Student: The target is the ribonuclease VapC from Alphaproteobacteria: MSIYIDTSVLVAALTNEAETDRMQSWLASQNPDVLYVSDWVATEFSSALSIKLRTGQITVADRANALALFTRLSAESFQILPVTTQQFRAAARFSDQYTLGLRAGDALHLAVCADHGATLCTLDKRLAEAGPNIGINTKLL

The starting design is a 91-residue minibinder: GLSPGEREEREEEESRRKHLILRMFLKTFEAINLILAFLDENGYGIPITEEDVKRFLRGYLEQYFSPEEIQEEILDDLTSWAYSRVESAKQ

The predicted pose of the binder on its target:
Amino acid sequence: MSIYIDTSVLVAALTNEAETDRMQSWLASQNPDVLYVSDWVATEFSSALSIKLRTGQITVADRANALALFTRLSAESFQILPVTTQQFRAAARFSDQYTLGLRAGDALHLAVCADHGATLCTLDKRLAEAGPNIGINTKLL
Amino acid sequence: GLSPGEREEREEEESRRKHLILRMFLKTFEAINLILAFLDENGYGIPITEEDVKRFLRGYLEQYFSPEEIQEEILDDLTSWAYSRVESAKQ
């Protein structure tokens, strides 16, 4: 079974958050051969680290090290999925279902998962609840 | 081209390497926790350099991985990350 992890999981695992130890343990239990991220996760991860730096949650060195580690894991362990034009269009269609309360970035995660038949694993409760309503398996970690 | 048997062996080797990198990352967390526990017991004023962290981390990882598995580039990345965690704890 293919597992797609969103940005929330990686931010928790690679920076100092309340869920850090639990997310690291969870990652340790996964089979990396079926563990996916996407190019959208790479963008969001960089953005999240920039926010943490601006708000004083991490240092410049912390940010550089987290980025290097993400790059290493992506190249050596995870599989990175490209994001396609059709996935952007699917994300827009998911976002049209206004009762789901999807943020644009979250809709894109769902679109990647839909194309690959992957289960979306996330720390975001709203995203985990929205996925099944559009036929996408989710797991709240 | 590779035969079916050679392809299977290569895929298994790639899988083992992917697991290796993830396991080294997680063993480094164990090493960091040992350093932080030492500081908690003995005082965060004790000077610990990045070279000290690299030396400790290498020794720790060598208990679980061969020297060929512990490539210097990987060790340097893990050391930098571990050192950043240790320095953050001192503030």

Where do they meet?

Tutor: On a mostly helical face of VapC. The binder's first helix lays Phe25 against target Leu14, Leu69 and Leu73, while its third brings Trp81 to target Asn65 and Leu69 and pairs Asp77 with target Arg72. Every structure and outcome here is computed, not measured.

Student: In the first round, does the binder mutation H19Q lose or gain affinity?

Tutor: Predicted affinity is about level. Like His19, binder Gln19 touches target Pro32, and it adds a hydrogen bond to the backbone of target Gln30. But the pose shifts, and losses such as binder Glu73's salt bridge to target Arg72 may offset that. The start remains our baseline, the best design so far.

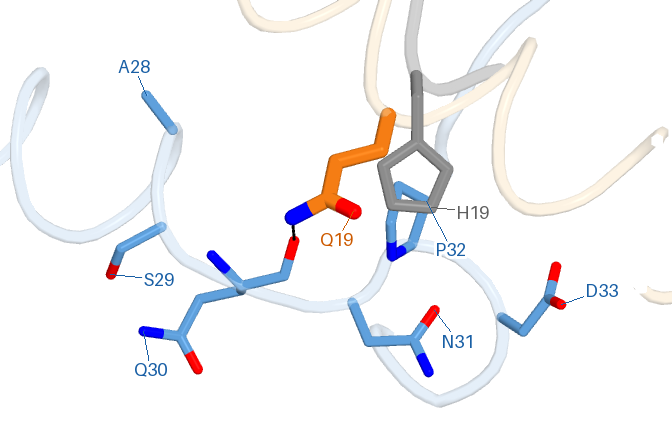
H19Q beside target Ala28 through Asp33, with the old side chain gray, the new one orange and target residues blue. Dashes in these pictures mark polar contacts in a single prediction; only those that persist from model to model count as bonds in the text.

Student: Does L26V disrupt association with the target?

Tutor: No, predicted association is about the same. Binder Leu26 rests on target Ala28. The smaller valine yields no reliable pose, so contacts cannot explain the tie. Leucine stays.

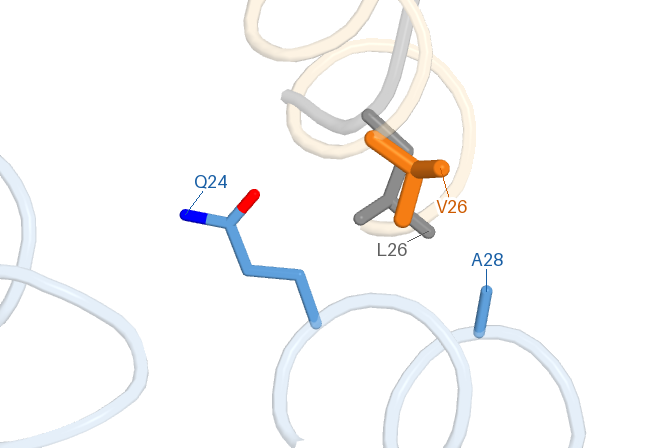
L26V near target Gln24 and Ala28.

Student: Does E30Q leave the target bound more firmly?

Tutor: Yes, far more firmly, by prediction. Binder Glu30 has no steady partner, whereas glutamine hydrogen-bonds to target Gln24. The pose shifts, bringing binder His19 and Arg23 to target Ala28. A neutral amide, able to both donate and accept hydrogen bonds, probably suits this spot better than a charge. This becomes the baseline.

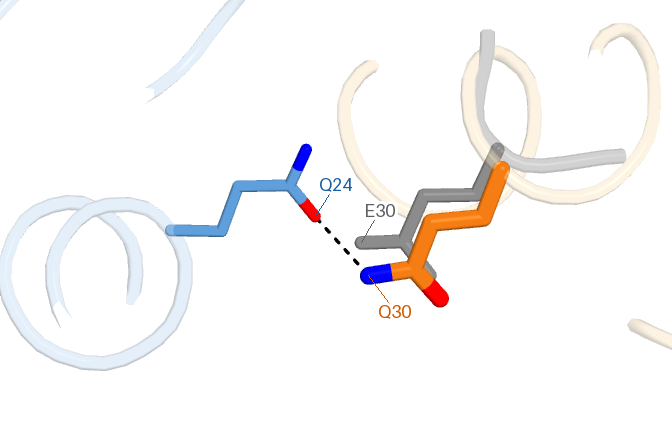
E30Q near target Gln24, with the old binder laid onto the new pose.

Student: How does L22F change binding?

Tutor: It erodes predicted binding. Binder Leu22 touches target Ser77, and phenylalanine also reaches target Leu27, Pro32, Leu35 and Leu73, while binder Arg85 leaves target Asn65. The ring may crowd this end of the interface: touching more need not mean fitting better.

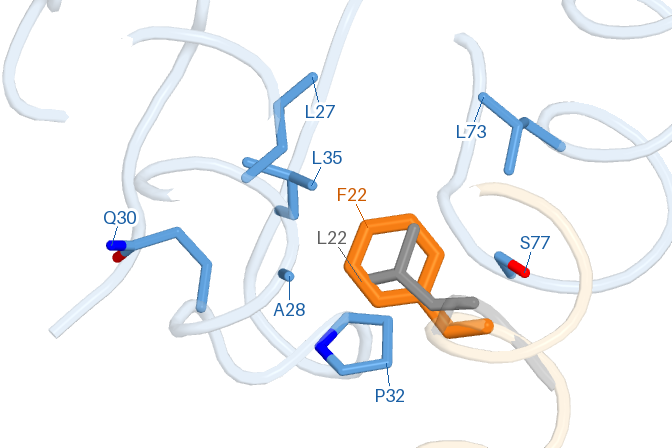
L22F among target Leu27, Pro32, Leu35, Leu73 and Ser77.

Student: If W81V were the only difference from the baseline, would binding remain the same?

Tutor: No, it is predicted to fall sharply. Binder Trp81 now lies against target Leu69 and Arg72, and with valine no dependable pose emerges. A small branched side chain probably cannot cover the surface that the broad indole does.

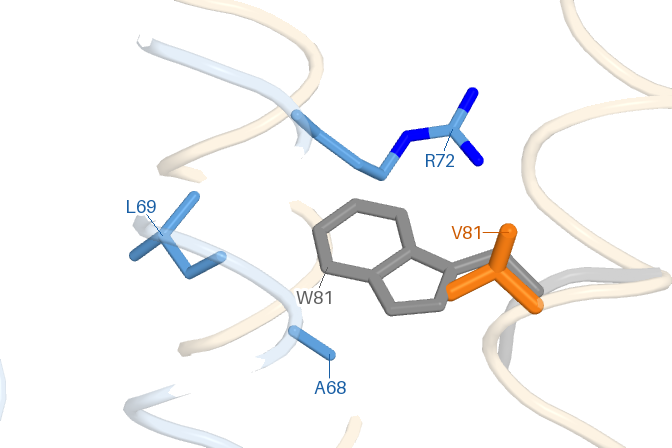
W81V near target Ala68, Leu69 and Arg72, with the variant laid onto the earlier pose.

Student: After L22P, does the binder attach better?

Tutor: No, it is modelled to attach far less well. Binder Leu22 meets target Ser77, but the proline variant cannot be placed with confidence. Proline lacks the backbone NH that a helix needs, so it may distort the first helix.

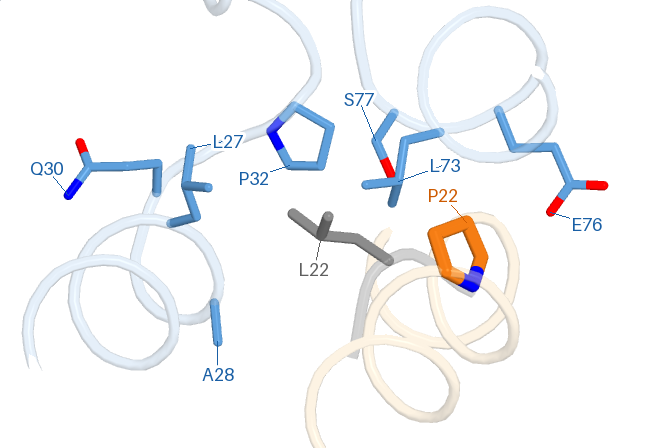
L22P near target Leu27, Pro32, Leu73 and Ser77.

Student: Does D77H lose or gain affinity?

Tutor: It loses a great deal of predicted affinity. Binder Asp77 forms a salt bridge with target Arg72. Histidine still touches that arginine and hydrogen-bonds to it, but is mostly neutral, which suggests that the negative charge is what matters.

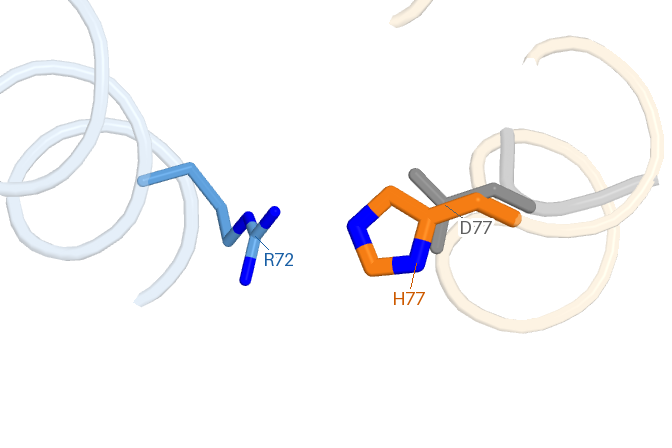
D77H beside target Arg72.

Student: Does S15K disrupt association?

Tutor: Yes, predicted association is badly disrupted. In the baseline, binder Ser15 hydrogen-bonds to Asp33 in a target loop. Lysine might seem a natural partner for aspartate, yet it gives no trustworthy pose. Perhaps it is too long for this spot.

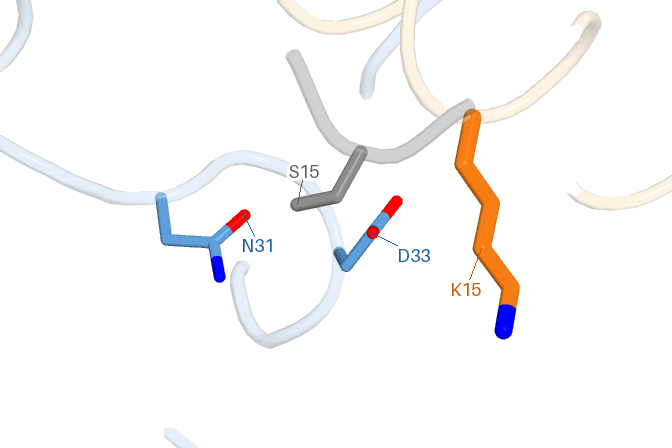
S15K near target Asn31 and Asp33.

Student: Does R85L leave the target held more firmly?

Tutor: Yes, the predicted hold is firmer. On the binder's third helix, Arg85 touches only target Asn65, while leucine also reaches target Ala64 and Ala68. Their methyl groups likely suit a nonpolar neighbor better than a charged one. The mutation joins the baseline.

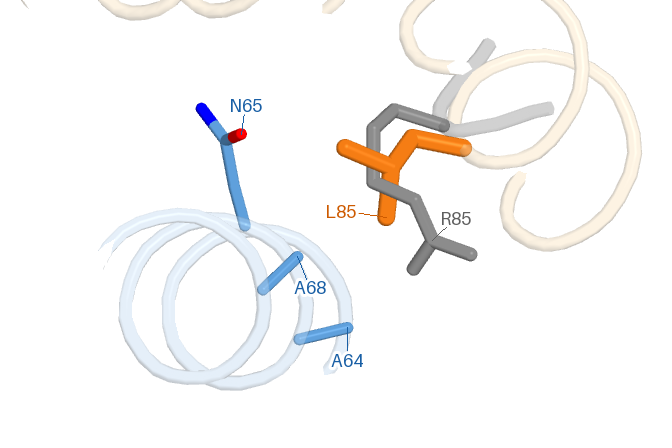
R85L beside target Ala64, Asn65 and Ala68.

Student: What does D77E do to binding?

Tutor: It leaves predicted binding much as it is. Binder Glu77 keeps the salt bridge to target Arg72 despite its extra methylene. Together with the histidine round, this suggests charge counts for more than length here. The baseline retains aspartate.

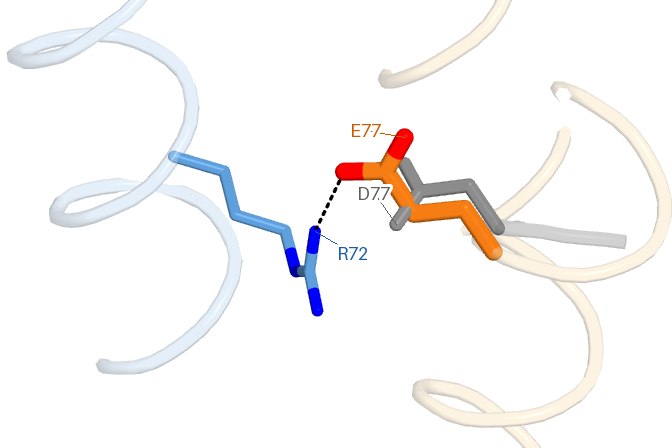
D77E beside target Arg72.

Student: With L26A as the only change, would binding remain the same?

Tutor: No, it is expected to drop steeply. Binder Leu26 sits against target Leu27 and Ala28, and alanine leaves the pose uncertain. Since valine ties in an earlier round, this position may need some nonpolar bulk, though neither variant offers a reliable structure to confirm it.

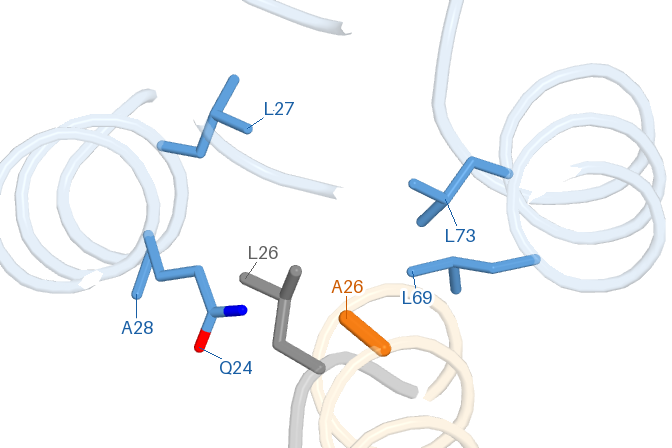
L26A near target Gln24, Leu27 and Ala28, with the variant laid onto the earlier pose.

Student: Does the binder attach better after L36T?

Tutor: Yes, it attaches better in the prediction. Binder Leu36 touches target Ala61; threonine keeps that contact and adds a hydrogen bond to target Asn65. Its methyl and hydroxyl seem to match this mixed surface. Binder His19 also gains target Ser29 and binder Phe29 gains target Ala66, although binder Leu85 loses target Ala64. This is the new baseline.

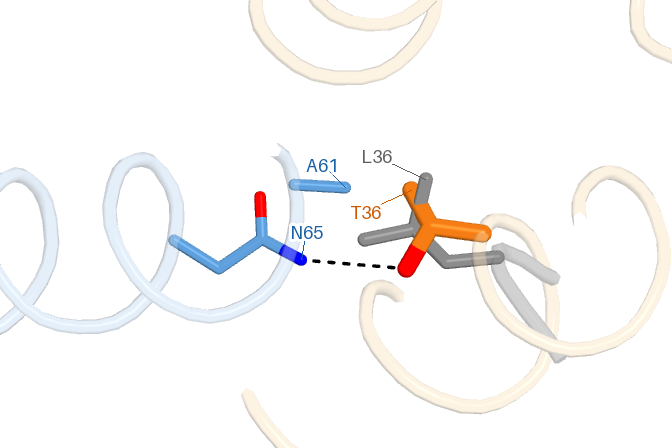
L36T beside target Ala61 and Asn65.

Student: Does I32N lose or gain affinity against that baseline?

Tutor: It loses heavily in computed affinity. Binder Ile32 only grazes target Asn65, and asparagine finds no lasting partner, so direct contacts explain little. Contacts rearrange further along the first helix, hinting that isoleucine helps support or position it.

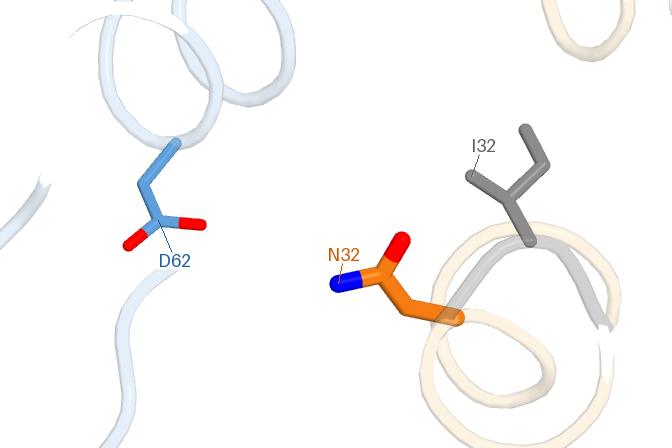
I32N near target Asp62, with the old binder laid onto the new pose.

Student: Does F29L disrupt association?

Tutor: Yes, severely, as modelled. Binder Phe29 lies among target Leu14, Asn65, Ala66 and Leu69. Leucine keeps all but Ala66, and the hydrogen bond from binder Thr36 to target Asn65 also disappears. The larger, flat ring probably fills this space in a way that seats its neighbors too.

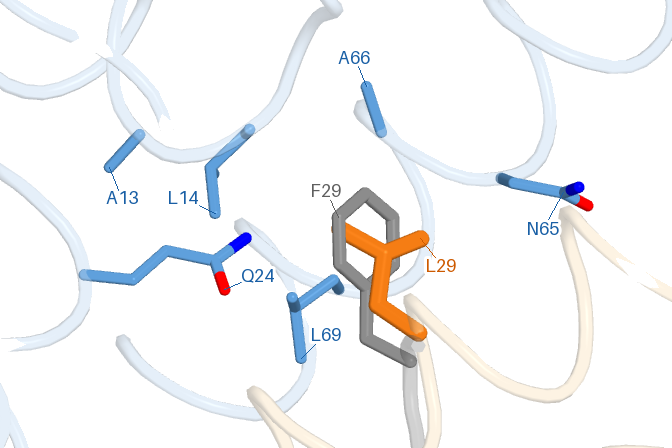
F29L among target Leu14, Asn65, Ala66 and Leu69.

Student: Is the target bound more firmly with T36I?

Tutor: No, less firmly, by prediction. Binder Ile36 still touches target Ala61 but has no hydroxyl for target Asn65. Isoleucine branches like threonine, and both it and leucine fare worse, so the hydrogen bond is the likely advantage.

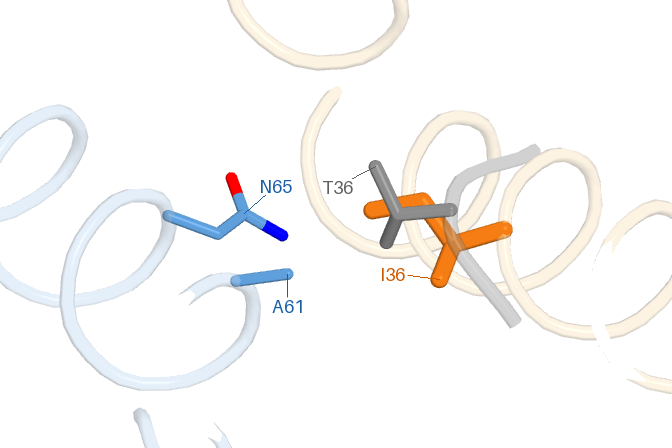
T36I beside target Ala61 and Asn65.

Student: How does W81Y change binding?

Tutor: It greatly erodes predicted binding. Binder Trp81 spans target Ala68, Leu69 and Arg72, whereas tyrosine meets only target Asn65. Given the valine result too, the position seems to need tryptophan's breadth, which a smaller aromatic ring does not supply.

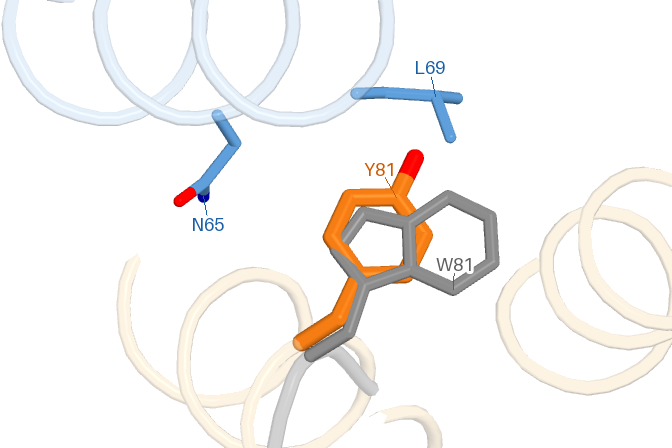
W81Y near target Asn65 and Leu69, with the old binder laid onto the new pose.

Student: Which design is best overall?

Tutor: The one carrying E30Q, R85L and L36T. It is predicted to bind far better than the start, with a confidently modelled interface. Its sequence is: GLSPGEREEREEEESRRKHLILRMFLKTFQAINLITAFLDENGYGIPITEEDVKRFLRGYLEQYFSPEEIQEEILDDLTSWAYSLVESAKQ

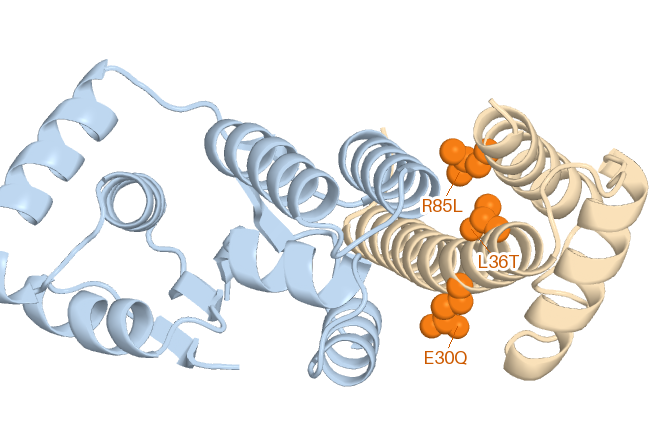
The final complex, with the target pale blue, the binder pale orange and side chains that differ from the start as orange spheres.

Student: So what does this target want from a binder?

Tutor: The predictions favor a nonpolar core with carefully sized side chains: binder Phe29 and Trp81 around target Leu69, moderate bulk at binder positions 22 and 26, and binder Leu85 beside target Ala68. Binder Ile32 is worth keeping despite its slight contact.

Around that core, they favor matched polar partners: binder Ser15 for target Asp33, neutral binder Gln30 for target Gln24, binder Thr36 for target Asn65, and either acidic side chain at binder position 77 for target Arg72.

In the binder, they argue against shrinking the aromatics at 29 and 81, cutting 26 to alanine, placing phenylalanine or proline at 22, introducing lysine at 15 or asparagine at 32, and giving up the hydroxyl at 36 or the negative charge at 77.